Engineer: We start from a nanobody against an archaeal ribosomal protein of the uL30 family.

Target: MGKEEKPLVAAILIRGMINLPKEVKDTLHMLRMDKKNTCVVYEATPSTLGMMRKVQHVITFGPITKEMYAELIKKRAQPFNDRTTDSRGKIAYNKFKEIDGKKIKPYFHLNNPKGGFGRIKRGVNQGGALGRREEMDSLIKVMM

Starting nanobody: EVQLVESGGGLVQAGGSLRLSCVASGIDISTKYFAWYRQPPGNERDWVATIYKDNIYRADSVKGRFTVSRDNAKNTLYLQMNSLEPEDTATYYCWDLYRAIWGQGTLVTVSS

How does it sit?

Analyst: Every structure and binding verdict here comes from prediction, with nothing measured. Numbering is sequential along each chain, not an antibody scheme.

The binder's Y33, W47, T50 and Y57 surround target P7, while its Y37, W95 and W102 meet target P46 in a helix. Binder Y52 and L97 rest on target P63. At the edge, binder K32 forms a salt bridge with target E134.

Engineer: In round one, do T to K at position 50 and W to F at position 95 strengthen the binder's hold?

Analyst: No, predicted binding gets much weaker. Binder T50, in CDR2, lies against target P7, and W95, in CDR3, covers target P46 and L49. The variant has no reliable pose. Either the new charge or the smaller ring could be responsible.

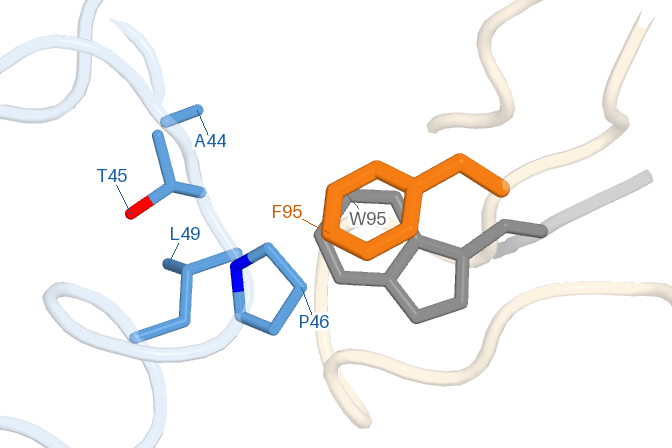
W to F at position 95 near target P46 and L49, with the old side chain gray, the new one orange and target residues blue. The close-ups each come from a single predicted structure, whose polar contacts are dashed; the text follows the consensus of the predictions, so the two can differ.

Engineer: Characterise the effect of N to Q at position 55 with Y to H at position 98.

Analyst: Favourable: predicted binding improves, and this becomes the incumbent. In CDR2, N55 only grazes the target, whereas the longer Q55 hydrogen-bonds to target E67. In CDR3, H98 keeps tyrosine's backbone hydrogen bond to target R132 and its contact with E134, trading packing on R132 and R133 for P63. Binder R99 also nears target R132, a like charge. Neither substitution can claim the gain alone.

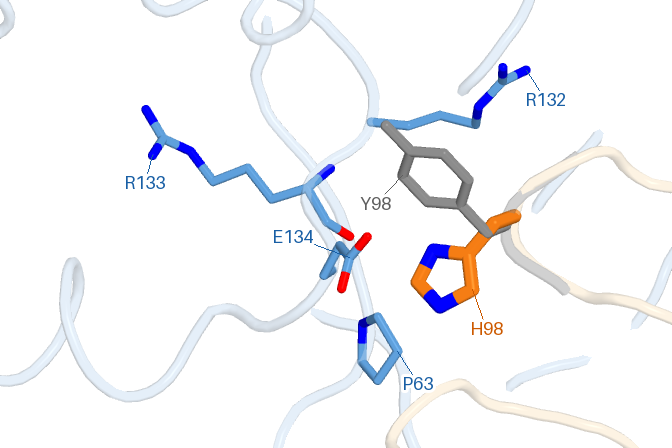
Y to H at position 98, with target P63, R132, R133 and E134.

Engineer: Do Q to H at position 55 and W to M at position 95 weaken or strengthen binding?

Analyst: They weaken it in the prediction, leaving the pose uncertain. Glutamine's bond to target E67 and tryptophan's packing on target T45, P46 and L49 are both at stake. Flexible methionine may be a poor replacement for a broad ring, but the effects aren't separated.

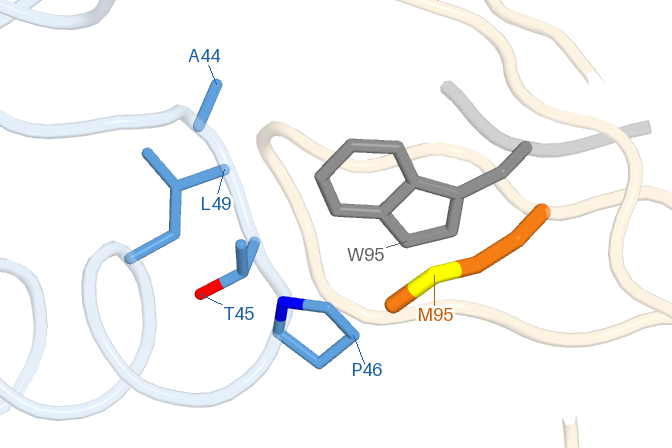
W to M at position 95, with target A44, T45, P46 and L49.

Engineer: Does Y to G at position 57 strengthen the hold?

Analyst: No, modelled binding drops sharply. This CDR2 tyrosine lies along target E5, K6 and P7. Glycine has no side chain to cover that loop, which probably explains why no convincing pose emerges.

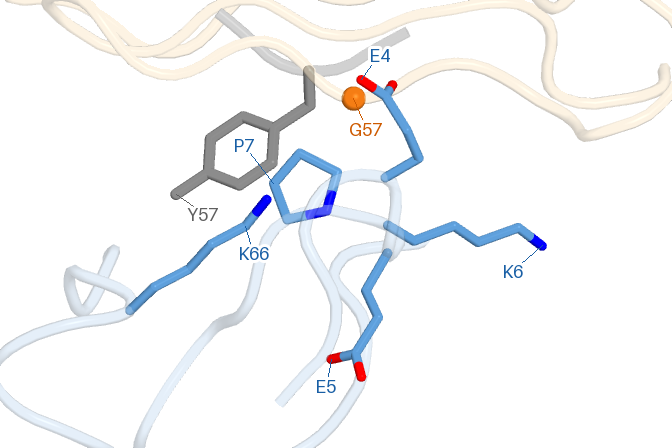
Y to G at position 57, with target E4 to P7 and K66.

Engineer: What is the effect of Y to D at position 52 with Y to F at position 57?

Analyst: Very unfavourable: predicted binding suffers and the placement becomes unclear. Binder Y52 packs on target P63 and hydrogen-bonds to the backbone of target E134, where a short acid seems ill suited. F57 keeps the ring and loses only the hydroxyl, but this pair can't show whether that is tolerated.

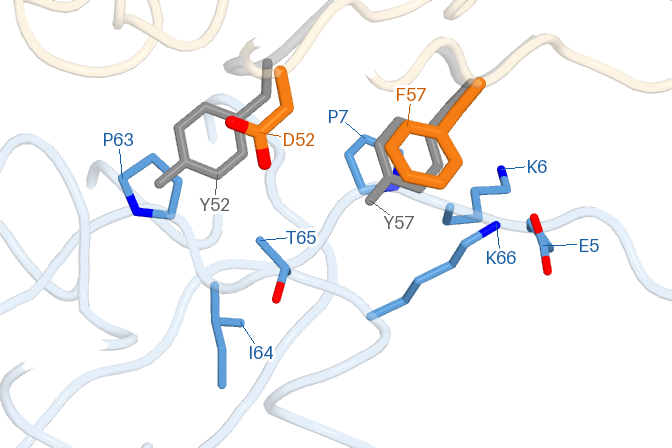
Y to D at position 52 and Y to F at position 57, laid onto the earlier pose, with target E5 to P7 and P63 to K66.

Engineer: Does W to F at position 95, by itself, weaken or strengthen binding?

Analyst: It greatly weakens computed binding, with no trustworthy pose. Phenylalanine is aromatic too, so target T45, P46 and L49 seem to need tryptophan's larger surface. This could account for round one, leaving the lysine there unjudged.

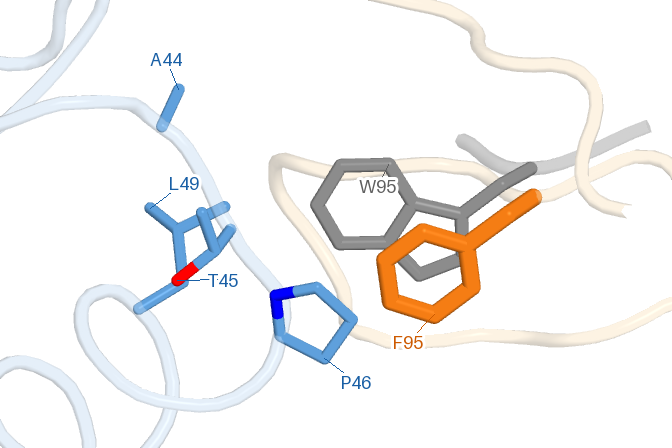
W to F at position 95, with target A44, T45, P46 and L49.

Engineer: Do Y to F at position 33 and Y to L at position 57 tighten the hold?

Analyst: No, predicted binding is far weaker and the pose unresolved. In CDR1, Y33 touches target P7, A44 and P63 and hydrogen-bonds to the A44 backbone. Phenylalanine can't make that bond, and leucine removes the ring lying along target E5 to P7. Either might matter.

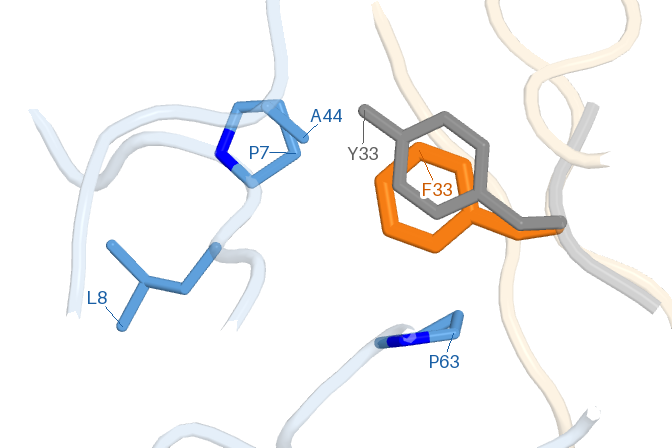
Y to F at position 33, with target P7, L8, A44 and P63.

Engineer: Characterise Y to D at position 57 with A to G at position 100.

Analyst: Strongly unfavourable in the prediction, which finds no dependable pose. Aspartate replaces the ring with a negative charge near target E5, while glycine removes the CDR3 methyl touching target R53. I suspect position 57, given round four, though this pair doesn't isolate it.

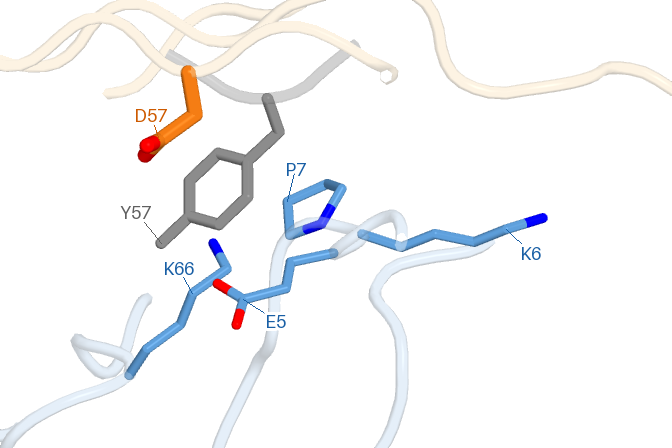
Y to D at position 57, with target E5, K6, P7 and K66.

Engineer: Does L to R at position 97 weaken or strengthen binding?

Analyst: It weakens predicted binding severely, and the binder has no clear placement. This CDR3 leucine nestles against target L49 and P63. Both are nonpolar, so burying a long, charged side chain there is probably costly.

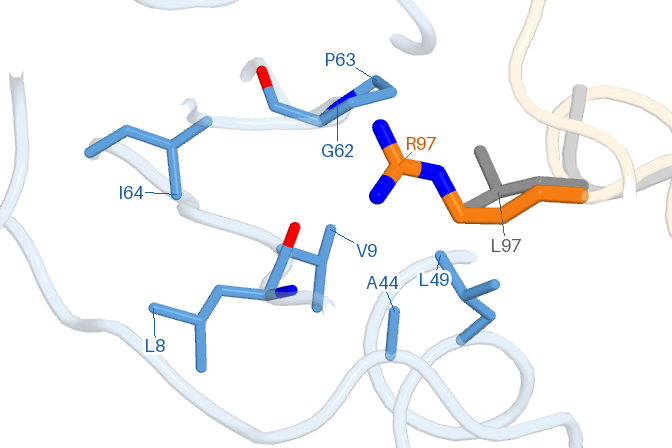
L to R at position 97, laid onto the earlier pose, with target L8, L49 and P63 among the surrounding residues.

Engineer: Do Q to E at position 55 and A to I at position 100 strengthen the hold?

Analyst: Yes, predicted binding strengthens, giving a new incumbent. Binder E55 gives up the bond to target E67, instead packing on target T65 and K66 and hydrogen-bonding to the K66 backbone. I100 still meets target R53, with more nonpolar surface to offer. Binder Y52 also gains target T65, and binder R99 is no longer close to target R132. The credit can't be divided between the substitutions.

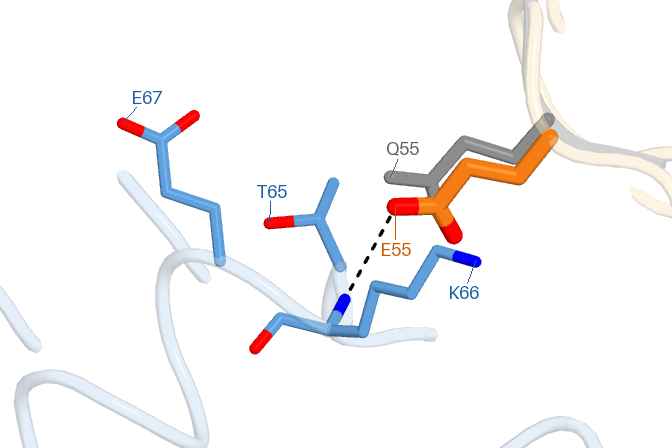
Q to E at position 55, with target T65, K66 and E67.

Engineer: What is the effect of Y to V at position 52 with R to Y at position 99?

Analyst: Unfavourable: modelled binding suffers heavily, without a credible pose. Binder Y52 spans target P63 and T65, and valine may be too short for that. R99, in CDR3, only brushes target R53 and R132, making position 52 the likelier cause, though unproven.

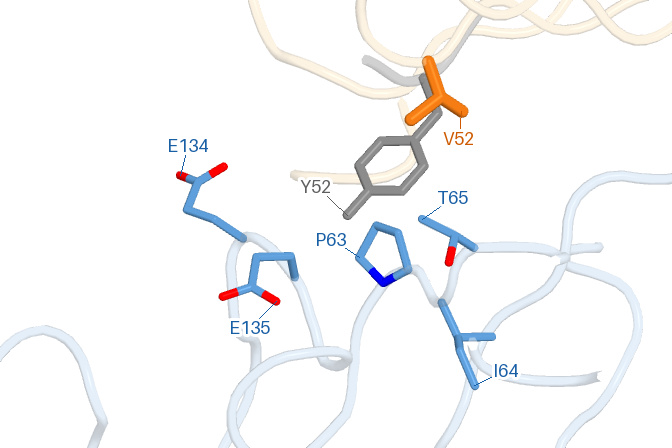
Y to V at position 52, with target P63, I64, T65, E134 and E135.

Engineer: Does Y to M at position 33 weaken or strengthen binding?

Analyst: It strengthens predicted binding greatly, and this variant takes over as incumbent. Methionine touches the same target residues as tyrosine, P7, A44 and P63, so the contacts don't explain the gain. A flexible, nonpolar chain may simply fit between them better.

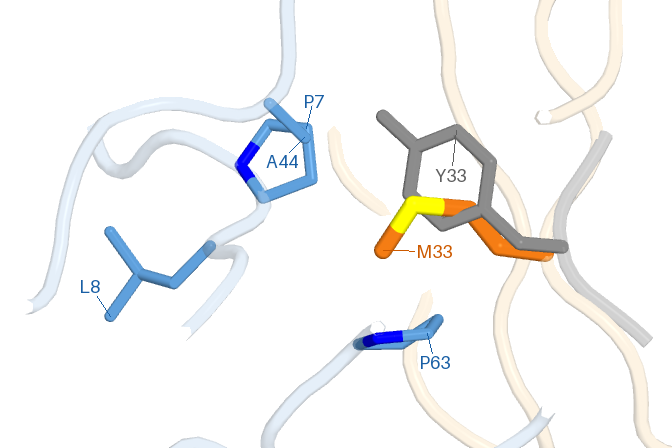
Y to M at position 33, with target P7, L8, A44 and P63.

Engineer: Does W to A at position 95 improve the hold?

Analyst: No, computed binding is much weaker and no pose stands out. A methyl presumably leaves target P46 and L49 uncovered, consistent with the other smaller replacements here.

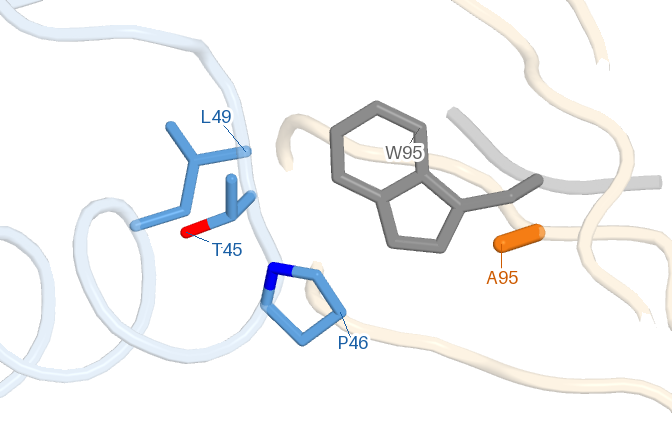
W to A at position 95, with target T45, P46 and L49.

Engineer: Characterise Y to A at position 57.

Analyst: Highly unfavourable for predicted binding, with the pose in doubt. Alanine stiffens the backbone relative to glycine yet also fares badly, suggesting that the missing ring along target E5, K6 and P7 is what matters.

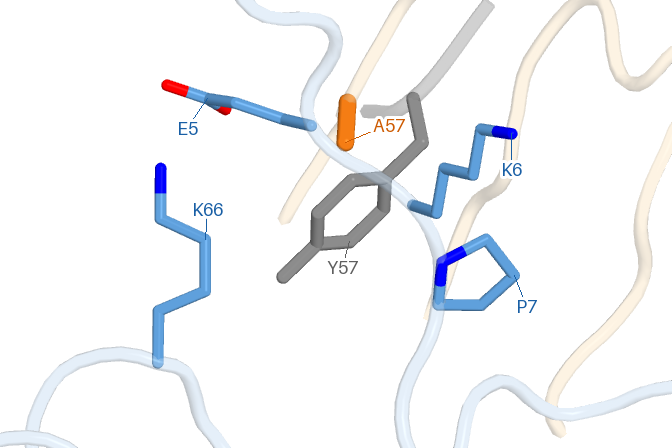
Y to A at position 57, with target E5, K6, P7 and K66.

Engineer: Do T to E at position 50 and E to L at position 55 weaken or strengthen binding?

Analyst: They weaken it markedly in the model, which can't place the binder reliably. Position 50 brings a charge to target P7, while position 55 loses the polar side chain beside target T65 and K66. Either could be the cause.

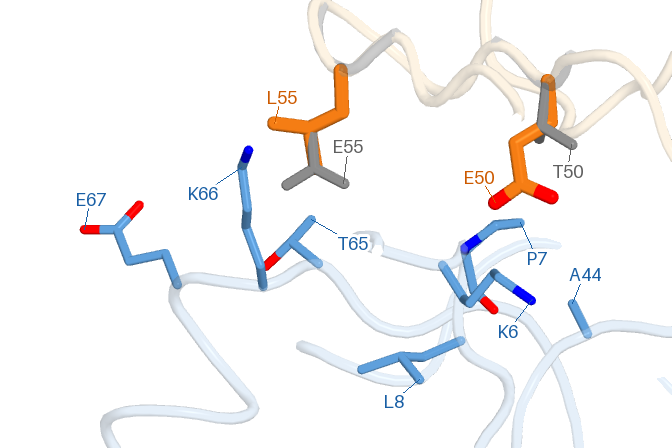
T to E at position 50 and E to L at position 55, laid onto the earlier pose, with target P7, T65 and K66 among the nearby residues.

Engineer: Does Y to L at position 57 alone strengthen the hold?

Analyst: No, predicted binding falls steeply, with no settled pose. Nonpolar bulk apparently can't replace tyrosine's flat face along target E5 to P7. Round seven therefore says little about phenylalanine at position 33.

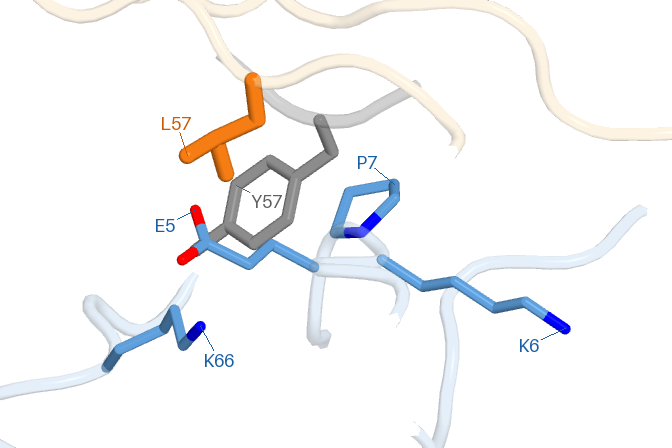
Y to L at position 57, with target E5, K6, P7 and K66.

Engineer: What is the effect of K to Y at position 32 with T to M at position 50?

Analyst: Unfavourable: expected binding suffers badly and the pose is undetermined. Tyrosine removes a positive CDR1 charge beside target E134, and methionine may crowd target P7. Their contributions remain entangled.

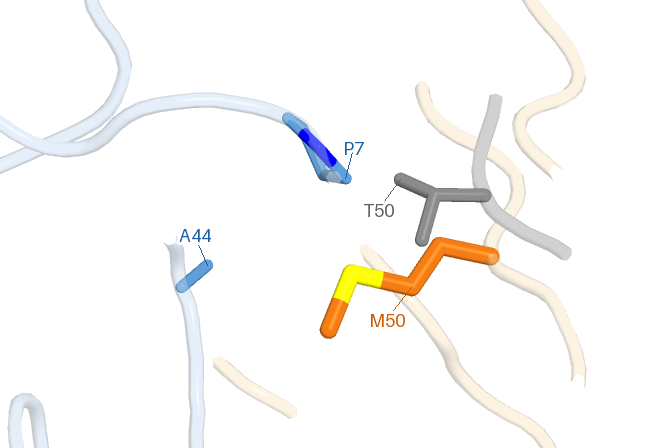
T to M at position 50, with target P7 and A44.

Engineer: Which design is best overall?

Analyst: The round twelve incumbent, with a confidently modelled interface and far better predicted binding than the start. It carries M33, E55, H98 and I100.

Final nanobody: EVQLVESGGGLVQAGGSLRLSCVASGIDISTKMFAWYRQPPGNERDWVATIYKDEIYRADSVKGRFTVSRDNAKNTLYLQMNSLEPEDTATYYCWDLHRIIWGQGTLVTVSS

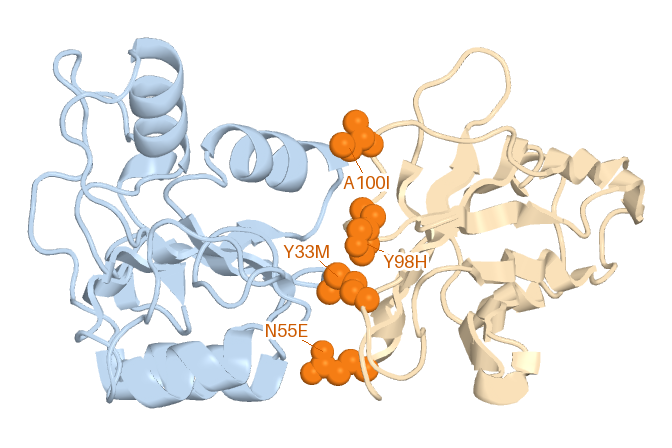
The whole final complex, target pale blue and binder pale orange, with side chains that differ from the start as orange spheres.

Engineer: What does this target want from a binder?

Analyst: The predictions favour close packing around three target prolines. That means binder tryptophan at 95 over target P46 and L49, tyrosine at 57 along target E5 to P7, nonpolar leucine at 97 against target L49 and P63, and methionine at 33 between target P7, A44 and P63.

Evidence from paired substitutions is less certain. It favours keeping the binder's small T50, aromatic Y52 and positive K32, and adding E55 by target K66, H98 by target R132 and I100 on target R53.

The predictions argue against shrinking binder position 95, removing the ring at 57 or putting arginine at 97, and more tentatively against long or charged side chains at 50.